# Fitting a minibinder to a SnoaL-like domain

How does a binder grip a surface where several residues have no side chain to offer? The site considered here, on a SnoaL-like domain-containing protein from leotiomyceta, mixes glycines and prolines with larger nonpolar residues and a few polar ones. A partner must lie close against the backbone, cover the nonpolar patches and satisfy any polar groups it buries.

The target sequence is: MATATASAKWPDVGEVPQWLKNWLDDFYALADTQGDEASRKFAAHFAEDGVQYGLGGPLRGREAIVQARAPGWKPMDWRKHEVLQIFTARRDYSDVLVQGRITAVFKNKQEVSGEFAVQIVFDDVSAPEPKAVLYKNWSISVNLIINRRQKLPC

The starting design, an 89-residue minibinder, is: SEEEELMDELVKEAEKVAKSDKPFTKEQLEKMADLIAKMGVPLTDENVDLLAEQVKKFKREVKEKGVKNVSAAAYLLLTEFVSTAKAAQ

This is the structural model for those sequences.
């Protein structure tokens, strides 16, 4: 399966850092993987005091971020995040806006896609493993392009 | 499971609200708030306001963008809402 950033459009700002491609690809691969281990590795992409803003409010710290993962998976069989475009005014990419798309397949085999926009702010981009101090989803637009139905009458 | 049945009921209510030409009412919000409370979401003023904002936005998107599978869209929205609201304690 293609990585999250495989087809992403990058800004003409500085040099596109490999650490950020890797971070986004790993982060979204873990977001798209069910299970306790994946959930903890997902949360480990945040600083200890990092904050993820969800639709139901801020998740402060890694434990809160972990706790949101399993409930989010309950109705889903499969999901995939794609990075569509990245914007930044910082040459070191320490503060980025990511335009993305999530596609989810539910247990009733219905498929939906939605576009999202998220700000990600990093602790220290010079560290071996930069950590997010902020992941703020500013909008979820459910753009149902009902172009595929996964449940076929066969 | 009871939580799956509550989510199904919540999705049905959201779908009903989104498909209706009538305004989203306080009574509908209160019913939906009761369902999320039964799923373990605290009924703070903030959580109820967030729920109301998400449902109003959803209703507008269904109407303006021609959302075809409203039930699946409601599942996506409400799963994210409930999971994060529970964890944000």
């Amino acid at each position: 399966m293609a990585t999250a950033t495989a087809s992403a459009k990058w800004p003409d700002v500085g040099e596109v850092p490999q650490w950020l491609k890797n971070w986004l690809d790993d982060f979204y691969a873990l977001a798209d993987t069910q299970g306790d281990e994946a959930s903890r590795k997902f949360a480990a992409h945040f600083a200890e005091d990092g904050v993820q803003y969800g639709l139901g409010g801020p998740l402060r710290g890694r434990e809160a971020i972990v706790q949101a993962r399993a409930p989010g998976w309950k109705p889903m069989d499969w999901r995939k995040h794609e990075v569509l475009q990245i914007f930044t005014a910082r040459r070191d990419y320490s503060d980025v806006l990511v335009q993305g798309r999530i596609t989810a397949v539910f247990k009733n085999k219905q498929e939906v896609s939605g576009e999202f926009a998220v700000q990600i702010v990093f602790d220290d981009v010079s560290a071996p493993e930069p950590k997010a101090v902020l992941y703020k989803n500013w909008s979820i637009s459910v753009n149902l392009i009902i172009n595929r139905r996964q449940k076929l009458p066969c | 499971s009871e939580e799956e049945e509550l989510m199904d009921e919540l999705v049905k209510e959201a779908e009903k609200v989104a498909k209706s030409d009538k305004p989203f009412t306080k009574e509908q919000l209160e019913k939906m708030a009761d369902l999320i409370a039964k799923m373990g979401v605290p009924l703070t003023d903030e959580n109820v306001d967030l729920l109301a904002e998400q449902v109003k936005k959803f209703k507008r998107e269904v109407k303006e963008k021609g959302v075809k599978n409203v039930s699946a869209a409601a599942y996506l929205l409400l799963t994210e809402f409930v999971s994060t609201a529970k964890a944000a304690q």

All structures and binding effects described here come from computation, and none is a laboratory measurement.

The binder works mainly through helix 4. Its A72, Y75 and L76 gather around target F106, while T79 and S83 lie against the target helix carrying P71 and G72. Binder E80, F81, T84 and A85 meet the target's L55–G56 loop, where T84 hydrogen bonds to the backbone. Helix 3 adds contacts alongside.

Each round makes one mutation in the parent sequence, meaning the best design so far.

## Round 1: V70F

The V70F variant is predicted to be a weaker binder than the parent sequence. Binder V70, in helix 4, only grazes target L144. A phenyl ring could in principle cover more of that leucine, but the variant cannot be placed reliably on the target. The ring may be too bulky here, and valine stays.

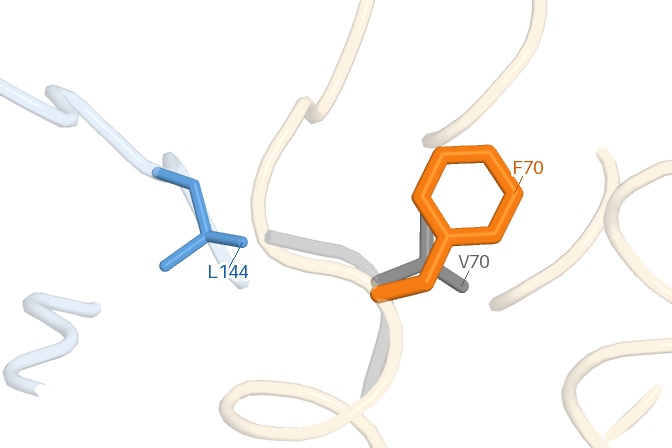
V70F laid onto the parent's pose near target L144, with the old side chain in gray, the new one in orange and target residues in blue. Dashes in these pictures mark polar contacts in a single prediction; the discussion ignores those that don't recur across predictions.

## Round 2: F81E

The F81E variant, modelled in complex with the target, seems to bind more weakly. Binder F81, in helix 4, rests against target L55 and G56, and with glutamate the binding geometry becomes uncertain. A likely reason is that glutamate gives up the ring's broad nonpolar face and brings a charge that is costly to bury. The parent keeps F81.

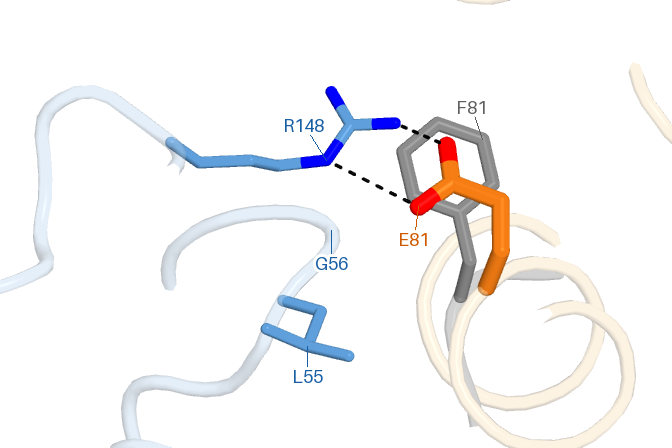
F81E shown with target L55, G56 and R148.

## Round 3: Q54Y

The Q54Y variant is expected to bind the target worse. Binder Q54, in helix 3, makes only glancing contact with target L55. Tyrosine offers more surface to that leucine, yet no dependable complex emerges. Perhaps a rigid ring cannot adjust to the loop as flexible glutamine can. The mutation is dropped.

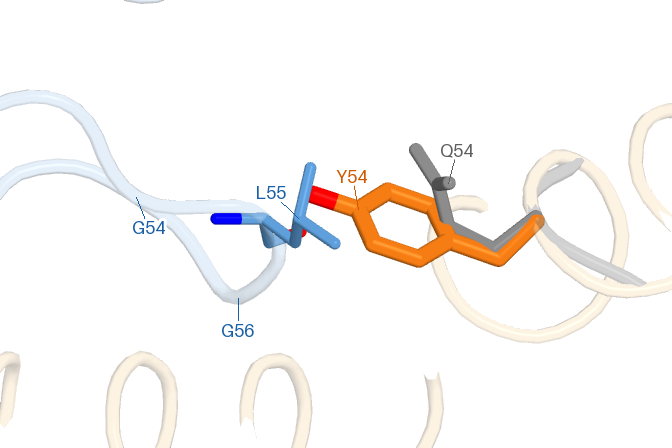
Q54Y laid onto the parent's pose beside target G54, L55 and G56.

## Round 4: N69W

Computed affinity after N69W stands below that of the parent sequence. Binder N69 sits in the loop before helix 4 and touches target Q110. With tryptophan, the model finds no convincing placement. A small polar residue may suit this neighbour, or the loop's own shape, better than a large indole, and N69 remains.

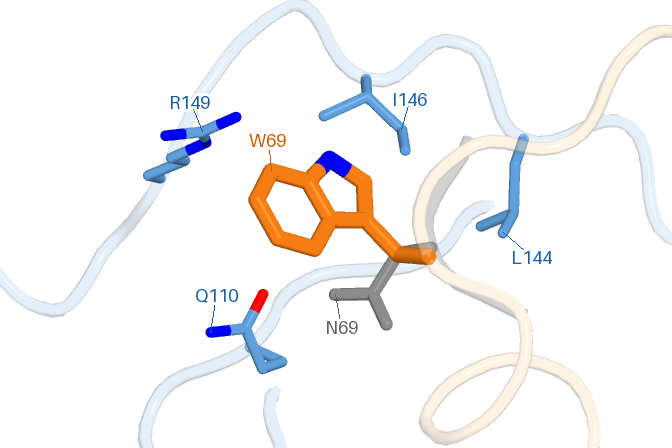
N69W laid onto the parent's pose near target Q110, L144, I146 and R149.

## Round 5: E3D

The E3D variant is predicted to bind much like the parent sequence. Binder E3, in helix 1, forms a salt bridge with target K74. Aspartate keeps the charge but is one carbon shorter, and it holds no lasting contact. Binder T84 also loses its hydrogen bond to the backbone of target L55. The salt bridge therefore seems to contribute little, as is common for ion pairs exposed to water. With nothing gained, E3 is retained.

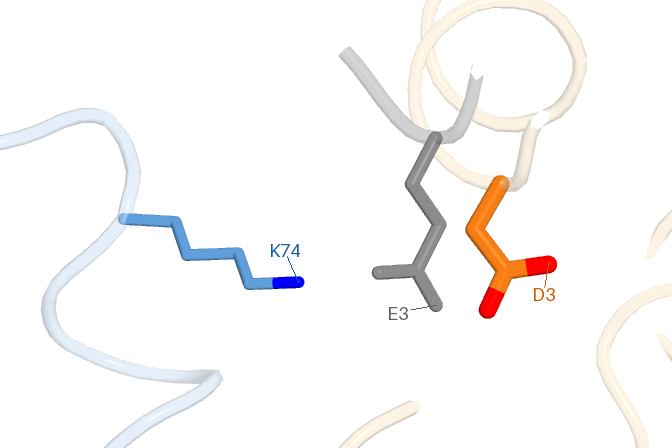
E3D shown with target K74.

## Round 6: L50Y

In the modelled complex, the L50Y variant appears to be a weaker binder. Binder L50, in helix 3, lies against target G56, whereas the tyrosine variant has no trustworthy pose. Packing on glycine means approaching the backbone itself, so a longer, rigid side chain could push the partners apart. Leucine stays.

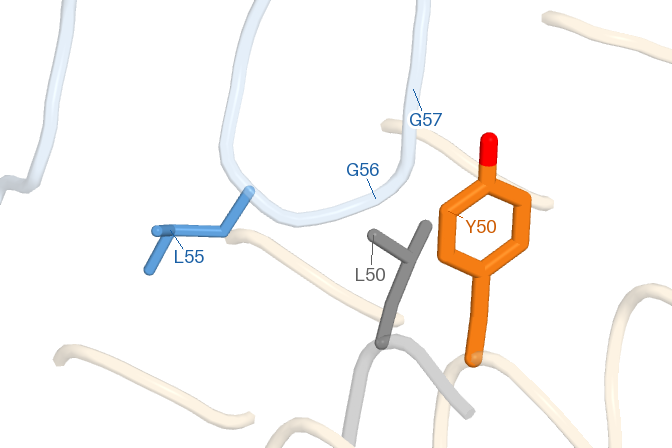
L50Y shown with target L55, G56 and G57.

## Round 7: K57L

The K57L variant is predicted to bind the target better. Binder K57, in helix 3, only brushes target S139, I140 and S141, and leucine makes no persistent target contact. Elsewhere, binder L77 comes to rest on target L55, while binder N69 leaves target Q110.

Direct contacts at position 57 do not explain the gain. Leucine may stabilize the binder's helices, or removing a charge beside the interface may let them settle differently. K57L enters the parent sequence.

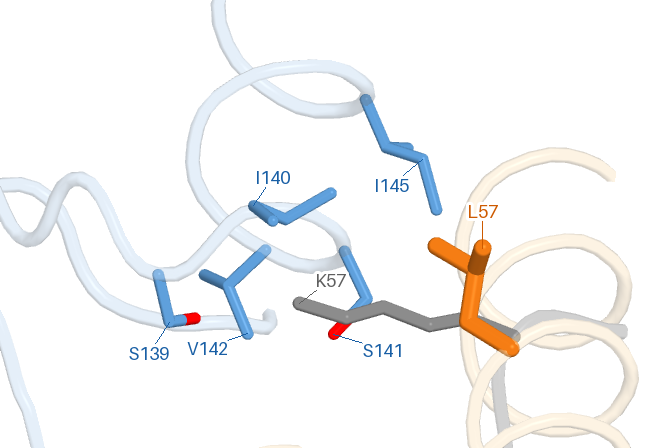
K57L shown with target S139, I140, S141, V142 and I145.

## Round 8: F81L

Predicted affinity after F81L falls far below that of the parent sequence. Leucine preserves the nonpolar character of binder F81, which covers target L55 and G56, but the complex is no longer well defined. Since glutamate also fares poorly here, the common cause is probably loss of the ring. Its flat shape may fit over the glycine in a way that branched leucine cannot. F81 is kept.

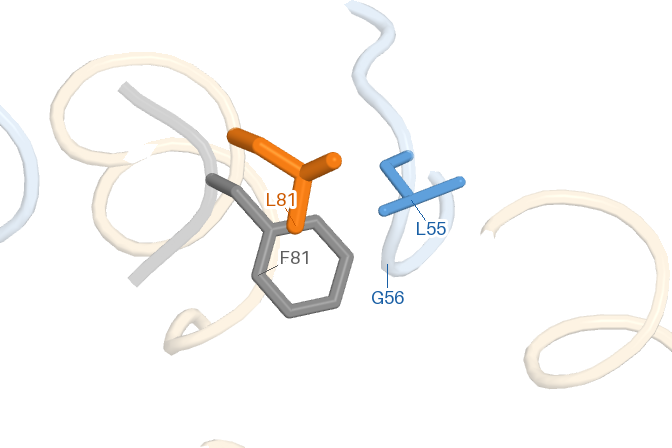
F81L shown with target L55 and G56.

## Round 9: S83A

The S83A variant is expected to be about as strong a binder as the parent sequence. At this helix 4 position, serine and alanine both sit against target P71, which suggests that the hydroxyl is dispensable. Elsewhere, binder L76 gains contact with target F106, and binder S71 loses a hydrogen bond to target Q110. These shifts may offset each other. The parent retains S83.

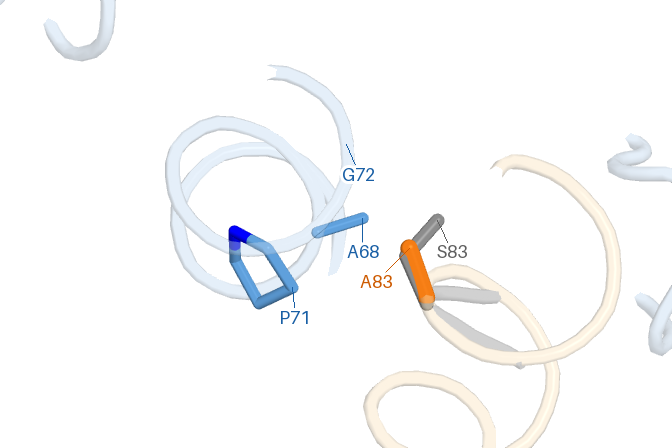
S83A shown with target A68, P71 and G72.

## Round 10: D49K

Modelled with the target, the D49K variant seems no different as a binder. Neither aspartate nor lysine at this helix 3 position stays in touch with the target. Even a charge reversal can pass unnoticed when the side chain presumably remains in water. D49 is left in place.

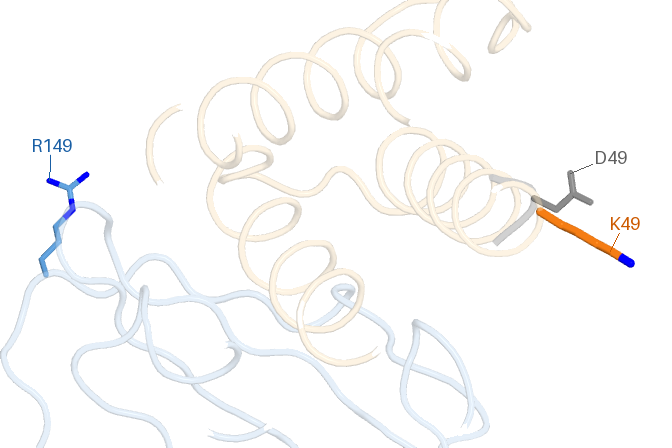
D49K shown with target R149.

## Round 11: Y75W

The Y75W variant is computed to bind the target worse. Binder Y75, in helix 4, lies against target P75 and F106. Aromatic rings often pair well with both proline and phenylalanine, but the tryptophan variant cannot be positioned with confidence. Its wider, fused ring system may not fit the space. The mutation is set aside.

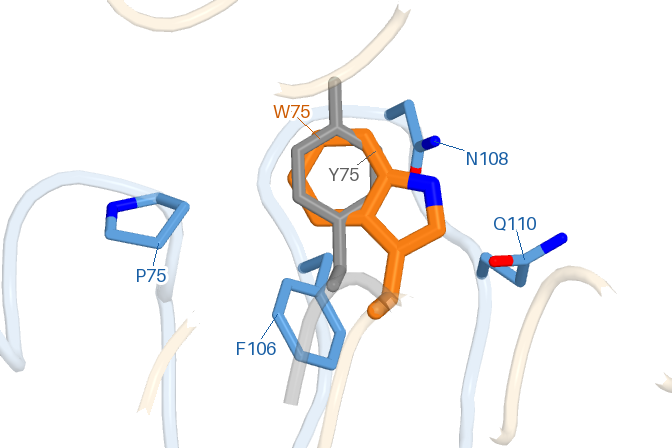
Y75W shown with target P75, F106, N108 and Q110.

## Round 12: T79Q

Expected affinity after T79Q is lower than that of the parent sequence. Binder T79, in helix 4, nestles against target G72 and P75, and with glutamine the pose is in doubt. Compact threonine plausibly lets the two helices approach closely, whereas glutamine must find room for a longer chain and partners for its amide. T79 stays.

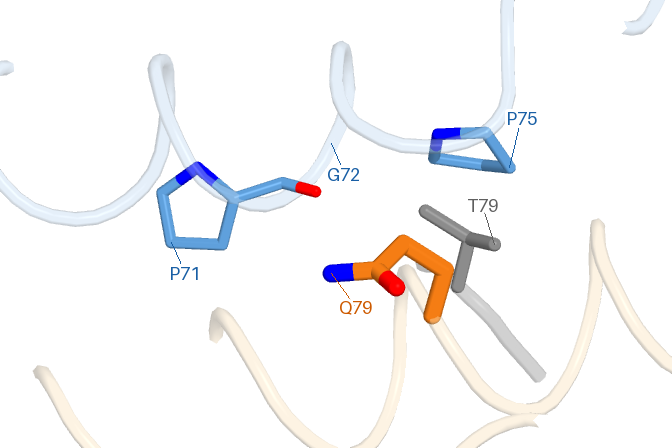
T79Q shown with target P71, G72 and P75.

## Round 13: Y75R

The Y75R variant is predicted to be a far stronger binder than the parent sequence. Where the binder's tyrosine touches target P75 and F106, arginine gives up the proline, keeps F106 and adds a hydrogen bond to target Q110. Neighbouring binder L76 trades contact with target I102 for F106.

Arginine can lay its chain or flat guanidinium group against a ring while donating hydrogen bonds. Taken with Y75W, this suggests that the position rewards a slender, flexible side chain with a polar tip over added aromatic bulk. Y75R joins K57L in the parent sequence.

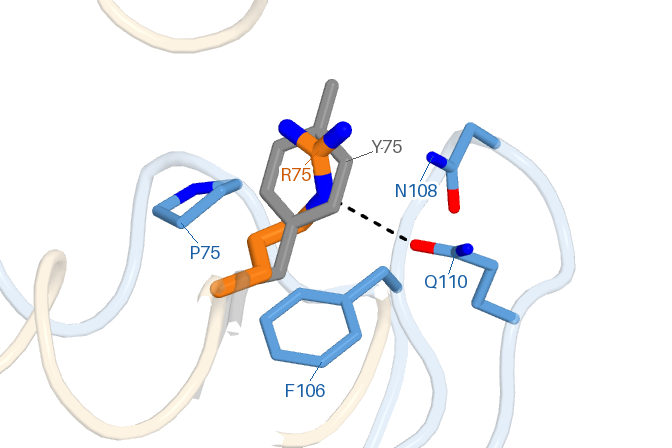
Y75R shown with target P75, F106, N108 and Q110.

## Round 14: N47W

The N47W variant, modelled against the target, appears to be a much weaker binder. Binder N47, in helix 3, has no regular target contact, yet tryptophan here leaves the complex without a reliable arrangement. Lost contacts cannot account for this. The indole may crowd the nearby target loop at G56 and G57, and it is not carried forward.

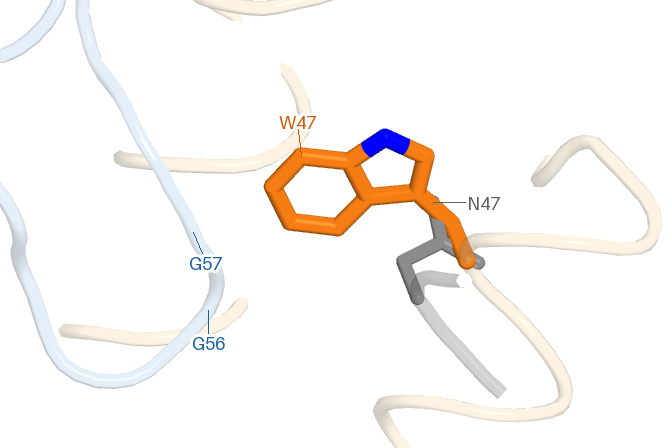
N47W shown with target G56 and G57.

## Round 15: N47Q

The N47Q variant is predicted to bind the target better. Glutamine carries the same amide as asparagine, one carbon farther out. Where binder N47 holds no contact, Q47 hydrogen bonds to the backbone of target G56. The extra reach probably explains the gain, and the narrow chain would avoid the crowding suspected for tryptophan. N47Q is kept.

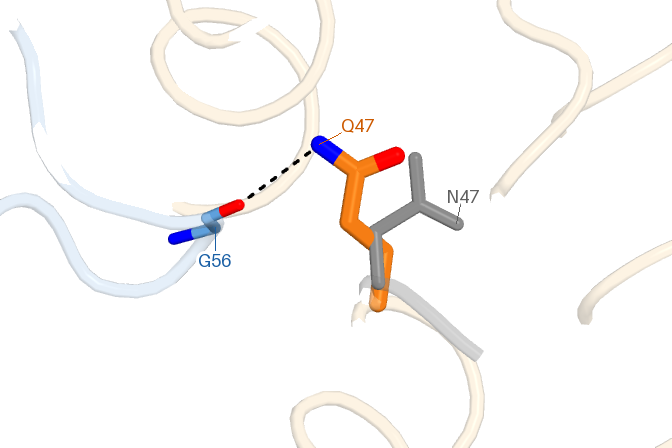
N47Q shown with target G56.

## What this target wants from a binder

The best design combines N47Q, K57L and Y75R. It is predicted to bind far better than the starting design, and its interface is modelled with confidence.

Its sequence is: SEEEELMDELVKEAEKVAKSDKPFTKEQLEKMADLIAKMGVPLTDEQVDLLAEQVKLFKREVKEKGVKNVSAAARLLLTEFVSTAKAAQ

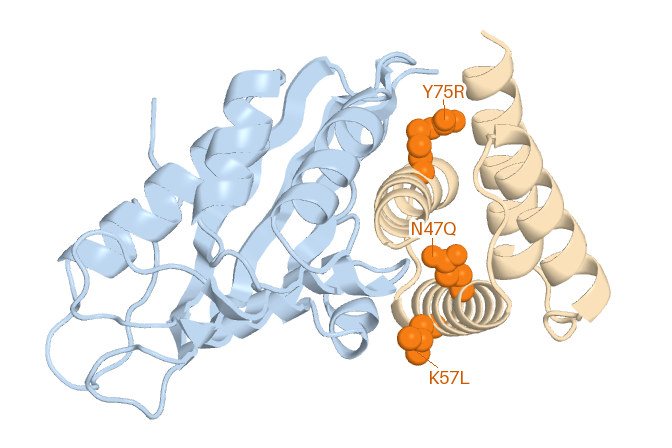
The final complex, with the target in pale blue, the binder in pale orange and the side chains changed by N47Q, K57L and Y75R as orange spheres.

Around the target's L55–G56 loop, the predictions favor close packing combined with hydrogen bonds to the backbone. On the binder, that means a phenyl ring at 81, leucine at 50 and glutamine at 47. Binder T84 also bonds to this backbone, although no mutation tests it.

At target F106 and Q110, they favor arginine at binder position 75, which serves both residues, supported by L76 against F106 and S71 bonded to Q110. Along target P71, G72 and P75, compact binder residues are preferred: threonine at 79, and serine or alanine at 83. Leucine is favored over lysine at binder position 57, apparently for indirect reasons, while the changes tried at 3 and 49 matter little.

The predictions argue against removing the ring at binder position 81, lengthening 79, or adding aromatic bulk at 47, 50, 54, 69, 70 or 75. They favor keeping the existing close fit and adding slender polar side chains just long enough to reach a hydrogen-bonding partner.